Nanobody binding to a GreA/GreB C-terminal domain-containing protein

The nanobody covered a surface made of a helix near the target's C terminus and the strands and loops beside it, where aromatic and aliphatic side chains lay among charged ones. The target was a transcription elongation factor GreA/GreB C-terminal domain-containing protein from Candidatus Omnitrophota, possibly just one domain of it. All structures and outcomes here came from a predictive model rather than from experiment, and real binding may differ.

Target sequence: MCIIKKSDYRRIKELIIGYEAGSFPDRQTKKRILFLKEKLNKAKKVDDASLGLVDIVYLNSAVRFKNISTAEEKEYLFVIPKIECKELGRVSVLSNLGIALLGHKKGDTVEVKEFDGSKYSVQILKIQPTSELWIKRLEQYI

Starting nanobody: QVQLQESGGGLVQAGGSLRLSCAASGSIPSNDGMGWYRQAPGKQREFVAISVFTSRLYAGSVKGRFTISRDNAKNTVYLQMNSLEPEDTAVYYCNVIKGNTEYWGQGTQVTVSA

Backbone model:
Amino acid sequence: MCIIKKSDYRRIKELIIGYEAGSFPDRQTKKRILFLKEKLNKAKKVDDASLGLVDIVYLNSAVRFKNISTAEEKEYLFVIPKIECKELGRVSVLSNLGIALLGHKKGDTVEVKEFDGSKYSVQILKIQPTSELWIKRLEQYI
Amino acid sequence: QVQLQESGGGLVQAGGSLRLSCAASGSIPSNDGMGWYRQAPGKQREFVAISVFTSRLYAGSVKGRFTISRDNAKNTVYLQMNSLEPEDTAVYYCNVIKGNTEYWGQGTQVTVSA
């Protein structure tokens, strides 16, 4: 069962609304957004204060994970689309990877489905908070 | 309280390279930020680059020419500055974001001659 903090739920719904109001997304992006909407609808919504003791993936968390097949480890900061830059270590919470990991716990194995139909599994190794000052800095300078 | 010491500044000709270093007193965990600002004479201090975890952010004016890196074991952040231009002349300040508090070094002078 996915858990999402109420502030993330509201923020991600706003992002989806903005996305749908702008350019019409291609078919693959539309499928991704529908999957995310279903995930948000089924998720347990908790007060933000409740998350101080739970290692779940949330907006603006840093997540270290391992590809099960390759054993390769990566770490990304999961962010709003506006400040995404995978080459600089930031991945959108609305990406295939971001949507797959959102609301999952440390230790979970999660399947990621790419647009080409390929699939891979990752195991969540570590989840760390990021300071609000850092996030504001990112938003200010992009 | 974090104390920061910059080094590696100096005089270099346009097109040259410099590498700045900043060592922090005490441990700076990967989820805290380490980075660089600069201030040219008569101008406001401006952002250059910062690193938190594996995430990096660059000012547009230096992207592609400057590279930030961290050695967390040494509590040190580096700025590799390539293709330097006279407009890069400034005092470069180390910056640490620890939690929601910022810390600053005393600065190191970089001068790029034409």

Residues are numbered sequentially along each chain, without an antibody numbering scheme. Each trial was made on, and compared with, the best design at that point, called the parent sequence. Edits always refer to the nanobody.

Trial 1. R56K exchanged one positive side chain for another in CDR2. Arg56 had rested against the target's Leu88, while its backbone hydrogen-bonded to that residue's backbone and to the target's Arg90. Predicted binding was essentially unchanged, and the parent sequence was kept. Lys56 preserved the backbone bonds but gave up the packing on Leu88, which suggested that the main chain mattered more here than the arginine side chain.

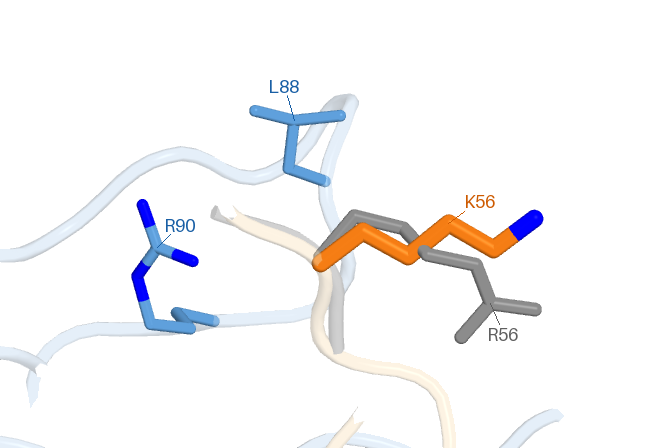
R56K beside the target's Leu88 and Arg90, with the old side chain in gray, the new one in orange and target residues in blue. In every panel, a dashed line is a polar contact in that particular model; the description keeps to bonds found in a majority of the models.

Trial 2. F53G/T54A/I97F shrank two CDR2 residues and enlarged one in CDR3. Phe53 had lain against the target's Ala62 and Gln128, Thr54 had contacted Glu75 and hydrogen-bonded to its backbone, and Ile97 had sat on Leu133, Trp134 and Arg137 of the target helix. The variant outperformed the parent sequence in silico and replaced it. Gly53 only grazed Glu75, Ala54 still leaned on it, and Phe97 kept the helix contacts while reaching the target's Ser131. The nanobody's Asn31 gained a hydrogen bond to the backbone of Pro129, and its Ser55 traded packing on Arg90 for packing on Trp134. A broader ring on the helix and a slimmer CDR2 may have seated the nanobody better, but no single edit could be credited.

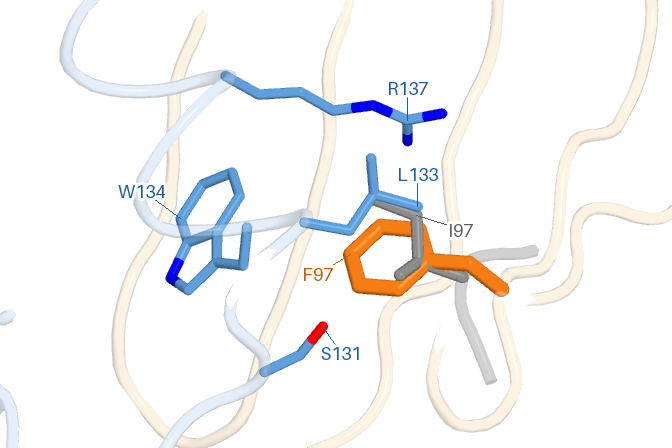
I97F with the target's Ser131, Leu133, Trp134 and Arg137.

Trial 3. N31I/D32P/V52Y altered CDR1 and CDR2. Asn31 had bonded to the backbone of the target's Pro129, Asp32 had brushed Ser131, and Val52 had lain against Trp134. Predicted binding was reduced, so the edits were dropped. Neither Ile31 nor Pro32 held a steady contact. Tyr52 touched the target's Trp134 and Ser131 and bonded to the latter's backbone, but the nanobody lost the backbone bonds of Arg56 and the contact between Ala54 and Glu75. The larger ring may have pushed CDR2 away from the target, although the CDR1 edits could also have contributed.

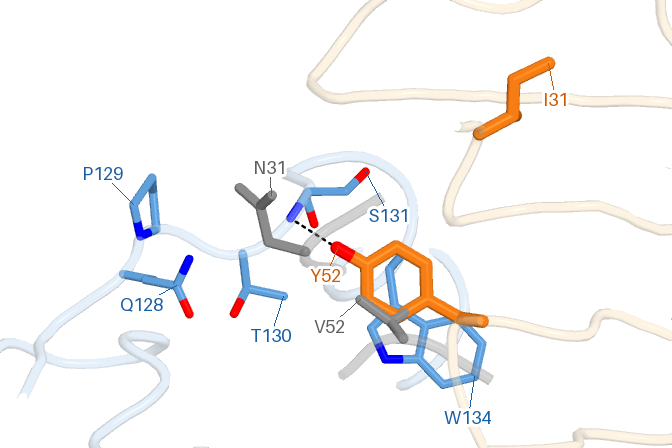
V52Y and N31I near the target's Gln128, Pro129, Thr130, Ser131 and Trp134.

Trial 4. S55Y/F97Y/E102D introduced two tyrosines and shortened an acidic side chain in CDR3. Ser55 had sat against the target's Leu77 and Trp134 and hydrogen-bonded to Arg90. Phe97 had covered Ser131, Leu133, Trp134 and Arg137, while Glu102 had touched Leu133 and formed a salt bridge with Arg137. The combination was predicted to weaken binding greatly and was discarded. The model could not place the nanobody reliably, so no new contacts could be read. Crowding by a tyrosine in the space of a serine was one plausible cause.

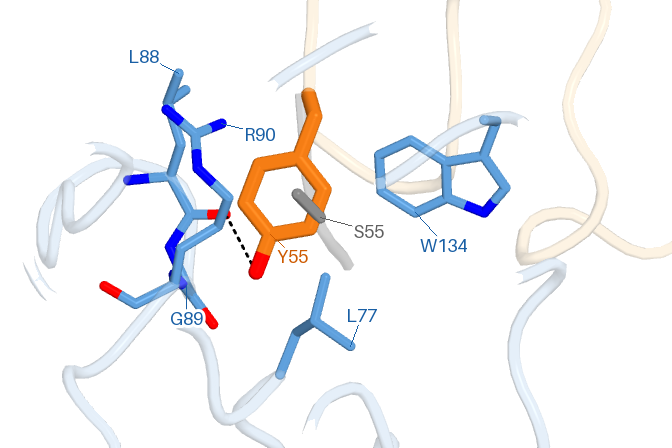
S55Y among the target's Leu77, Leu88, Gly89, Arg90 and Trp134.

Trial 5. R56E/F97W/E102D reversed a charge in CDR2, enlarged the CDR3 ring and again shortened the acid. Arg56 had engaged the target's Leu88 and Arg90, Phe97 the helix around Trp134, and Glu102 both Leu133 and Arg137. This variant underperformed badly in silico, and the parent sequence stood. No dependable binding geometry emerged. Tryptophan may have been too large for its place on the helix, but its effect could not be separated from those of the two acidic substitutions.

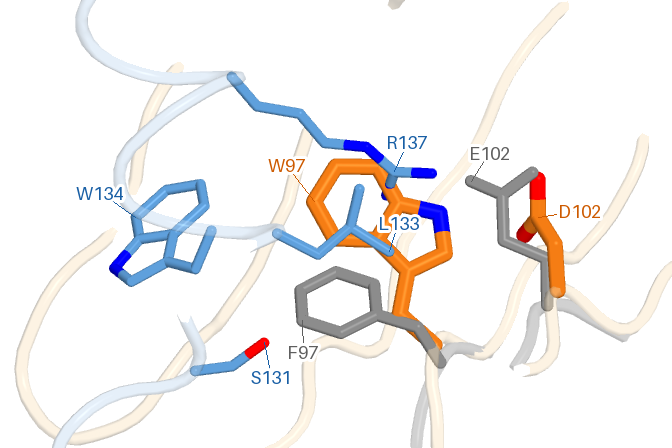
F97W and E102D, overlaid on the parent's pose, with the target's Ser131, Leu133, Trp134 and Arg137.

Trial 6. A54N/S55A/N95D changed two neighbors in CDR2 and put a negative charge in CDR3. Ala54 had touched the target's Glu75, Ser55 had contacted Leu77, Trp134 and Arg90, and Asn95 had hydrogen-bonded to Arg137. Predicted binding fell sharply, and none of the edits was retained. The nanobody's position became uncertain. An aspartate near the target's arginine might have seemed complementary, but any benefit was hidden, perhaps by the cost of partly burying a charge or of reshaping CDR2.

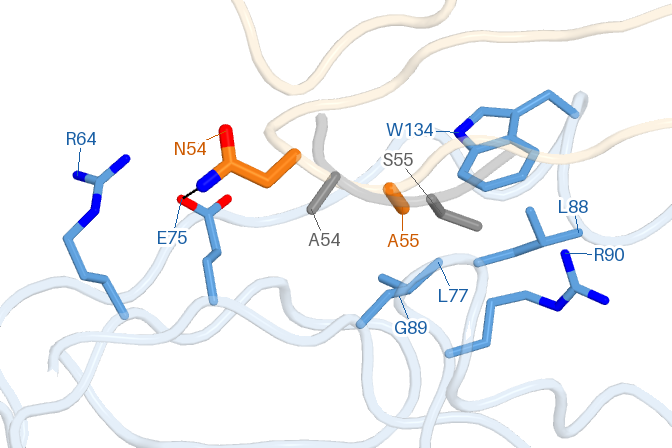
S55A and A54N with nearby target residues, including Glu75, Leu77, Arg90 and Trp134.

Trial 7. E102D was tested alone, removing a methylene from the glutamate that had touched the target's Leu133 and paired with Arg137. It was predicted to weaken binding and was not kept. Asp102 still made the salt bridge but no longer reached Leu133, which the nanobody's Asn100 now touched instead. The bond from Asn95 to Arg137 disappeared, as did the packing of Ser55 on Trp134. The shorter acid probably held the salt bridge at the expense of the surrounding fit, so length seemed to matter along with charge.

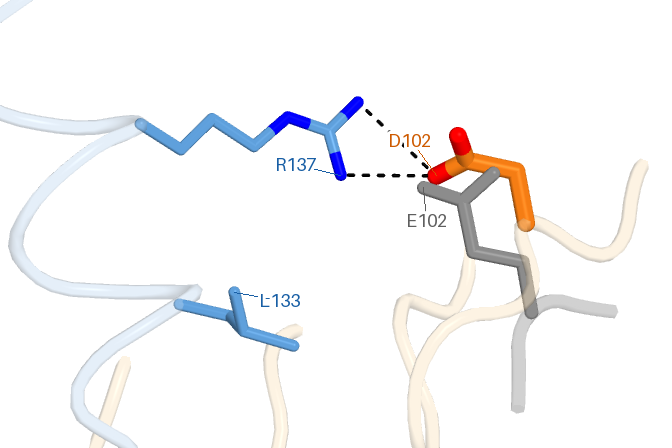
E102D beside the target's Leu133 and Arg137.

Trial 8. D32P was made on its own, at a CDR1 position that had only marginal contact with the target's Ser131. Predicted binding was greatly reduced, leaving the parent sequence in place. The model found no trustworthy arrangement of the complex. So faint a contact did not explain the loss. Proline restricts the backbone and lacks an amide hydrogen, and it may have distorted the loop next to Asn31.

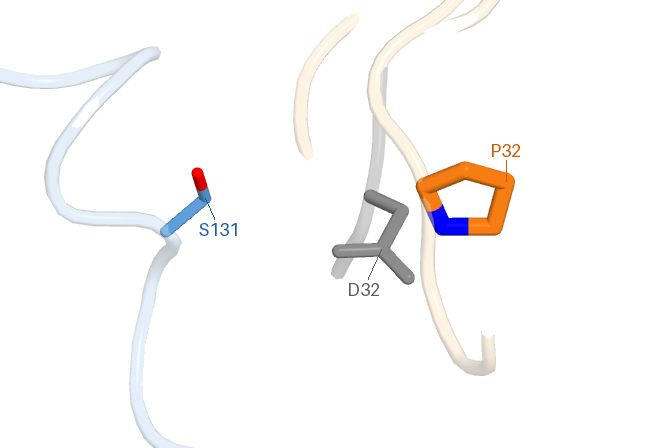
D32P, overlaid on the parent's pose, near the target's Ser131.

Trial 9. V52Y alone put a large aromatic side chain where a compact valine had met the target's Trp134. The variant underperformed by a wide margin in silico and was set aside. It had no well-defined bound position, consistent with too little room for tyrosine beside the tryptophan. V52Y and D32P had each done more harm alone than when combined with N31I in trial 3, so these computed effects did not simply add up.

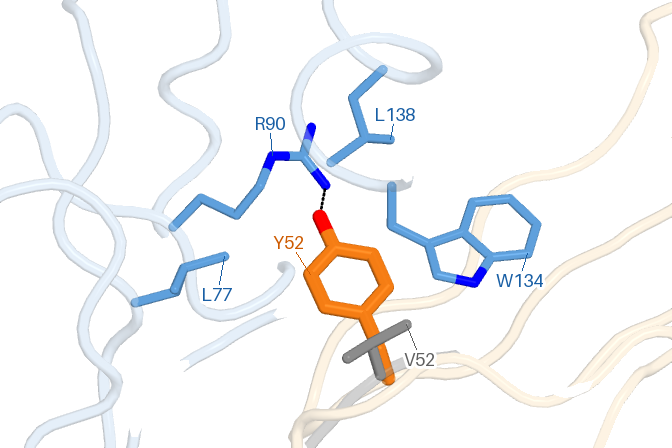
V52Y with the target's Leu77, Arg90, Trp134 and Leu138.

Trial 10. S30R/S55N/L57M lengthened a side chain in CDR1 and two in CDR2. Ser30 had skimmed the target's Gln128, Ser55 had lain among Leu77, Arg90 and Trp134, and Leu57 had nestled against Trp134, Leu138, Tyr141 and Ile142. A steep drop in predicted binding followed, and the parent sequence remained. The complex was too uncertain to assign contacts. Asparagine may have crowded position 55, or flexible methionine may have filled the hydrophobic patch less well than leucine, and a role for Arg30 was not excluded.

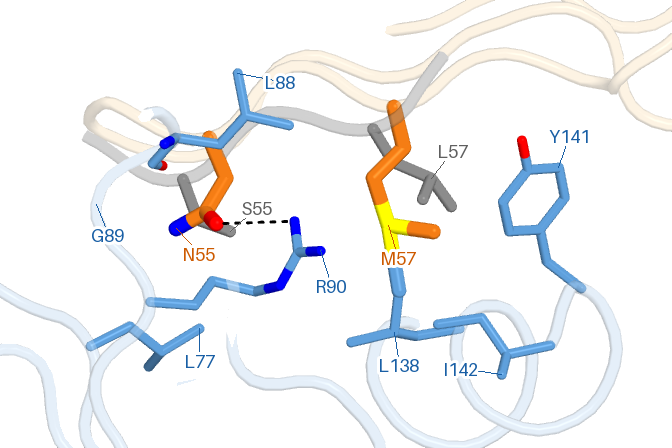
S55N and L57M with target residues including Leu77, Arg90, Leu138, Tyr141 and Ile142.

Trial 11. S55T added just a methyl group to the serine that had touched the target's Leu77 and Trp134 and bonded to Arg90. The edit was predicted to weaken binding severely and was rejected. No reliable docking remained, even though threonine kept a hydroxyl. The site probably had little room for a branch, or the loop needed a conformation that serine adopted more easily. Size alone could not be shown to explain this position, since the variant carrying the smaller alanine had also fared poorly.

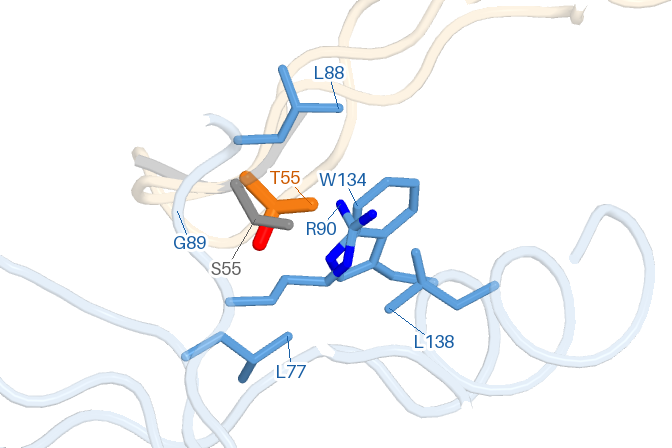
S55T, overlaid on the parent's pose, with target residues including Leu77, Arg90 and Trp134.

Trial 12. R56K was tried again, now alongside F53G/T54A/I97F. As before, Arg56 had packed against the target's Leu88 and used its backbone to bond to Leu88 and Arg90. Predicted binding was improved, and this variant became the parent sequence. Lys56 kept the backbone bonds without the packing, and the nanobody's Ser55 lost its hydrogen bond to Arg90. These contact changes did not account for the gain. The contrast with trial 1 suggested that the value of lysine depended on the edits around it.

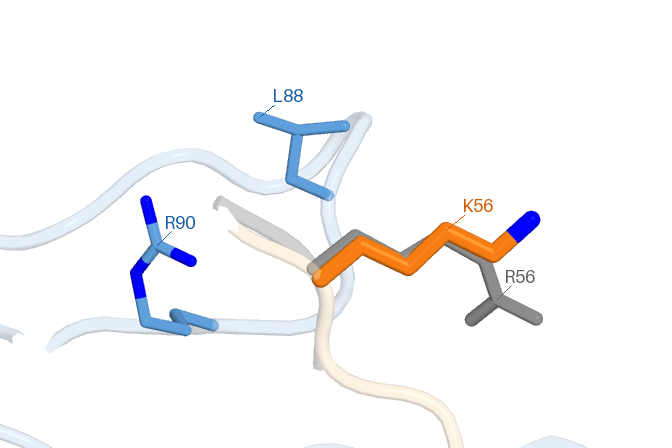
R56K next to the target's Leu88 and Arg90.

Trial 13. I50F/S55R/F97G added bulk to CDR2 and removed the CDR3 ring. In the new parent sequence, Ile50 had contacted the target's Trp134 and Arg137, Ser55 had touched Trp134, and Phe97 had covered Leu133 and Trp134. The variant underperformed heavily in silico and was not carried forward. Its placement on the target was unresolved. All three edits changed the shape facing Trp134, and Arg55 would also have brought positive charge near the target's Arg90, so several causes were possible.

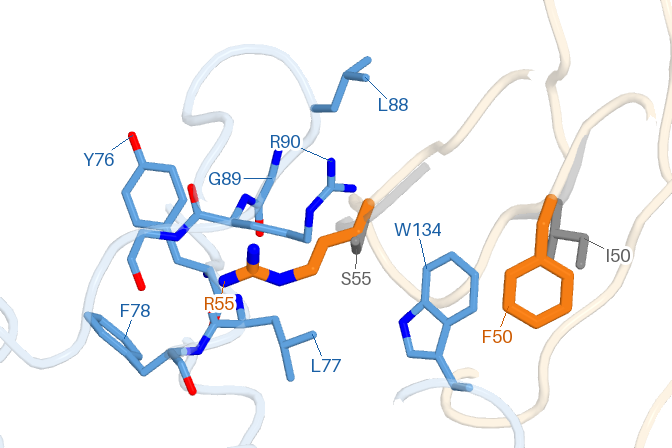
S55R and I50F, overlaid on the parent's pose, with target residues including Leu77, Leu88, Arg90 and Trp134.

Trial 14. N31I/G99R/E102D made a CDR1 residue hydrophobic and altered two CDR3 residues. Asn31 had rested on the target's Gln128 and bonded to the backbone of Pro129, Gly99 had lightly touched Ser131 and Leu133, and Glu102 had paired with Arg137. Predicted binding was much reduced, and the parent sequence was retained. The model did not settle on a credible complex. Isoleucine has no side-chain group for hydrogen bonding, arginine may not have fitted in place of glycine, and E102D had already been unfavorable alone.

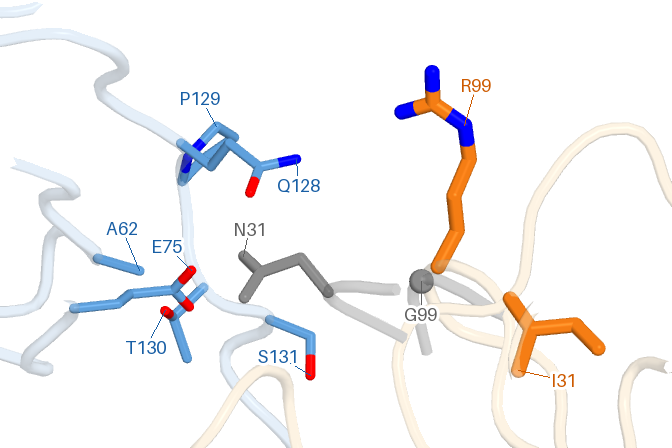
N31I and G99R, overlaid on the parent's pose, with target residues including Gln128, Pro129, Thr130 and Ser131.

Trial 15. S30Y placed an aromatic ring at the CDR1 edge of the interface, where serine had hardly reached the target's Gln128. It was predicted to weaken binding markedly and was dropped. Tyr30 packed against the target's Glu75 and hydrogen-bonded to it, and the nanobody's Ser55 gained contacts with Leu77 and Arg90. However, the backbone of Ala54 lost its bond to Glu75. Tyrosine may have competed with CDR2 for that residue, though the contacts did not explain the size of the drop.

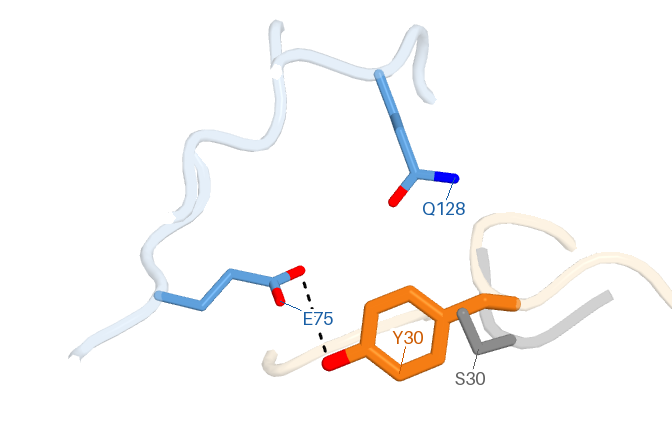
S30Y with the target's Glu75 and Gln128.

The best design overall came from trial 12 and carried F53G/T54A/R56K/I97F. It far outperformed the starting nanobody in silico, with moderate confidence in the modelled interface.

Final nanobody: QVQLQESGGGLVQAGGSLRLSCAASGSIPSNDGMGWYRQAPGKQREFVAISVGASKLYAGSVKGRFTISRDNAKNTVYLQMNSLEPEDTAVYYCNVFKGNTEYWGQGTQVTVSA

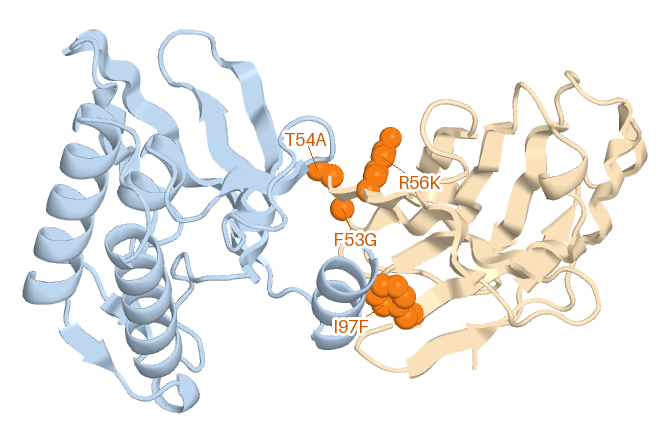
The whole final complex, with the target in pale blue, the nanobody in pale orange and the side chains that differ from the start as orange spheres.

The predictions favored a close hydrophobic fit around the target's Trp134, supplied by the nanobody's Ile50, Val52, Leu57 and Phe97, with a small serine at 55. Leu57 extended this patch to the target's Leu138, Tyr141 and Ile142, and the nanobody's Phe47 also met Tyr141. The target's Arg137 was served by polar partners: Tyr37, Asn95 and a glutamate at 102. At the edges, the favored design bonded Asn31 and Asn100 to the backbones of the target's Pro129 and Leu133, and the CDR2 backbone to the target's Glu75, Leu88 and Arg90. It had small residues at 53 and 54 and phenylalanine at 97, supported only as a set, and lysine at 56 was preferred in their presence. Single edits argued against tyrosine at 30 or 52, proline at 32, threonine at 55 and aspartate at 102. The other rejected substitutions appeared only in combinations, so the predictions gave weaker grounds for avoiding any one of them.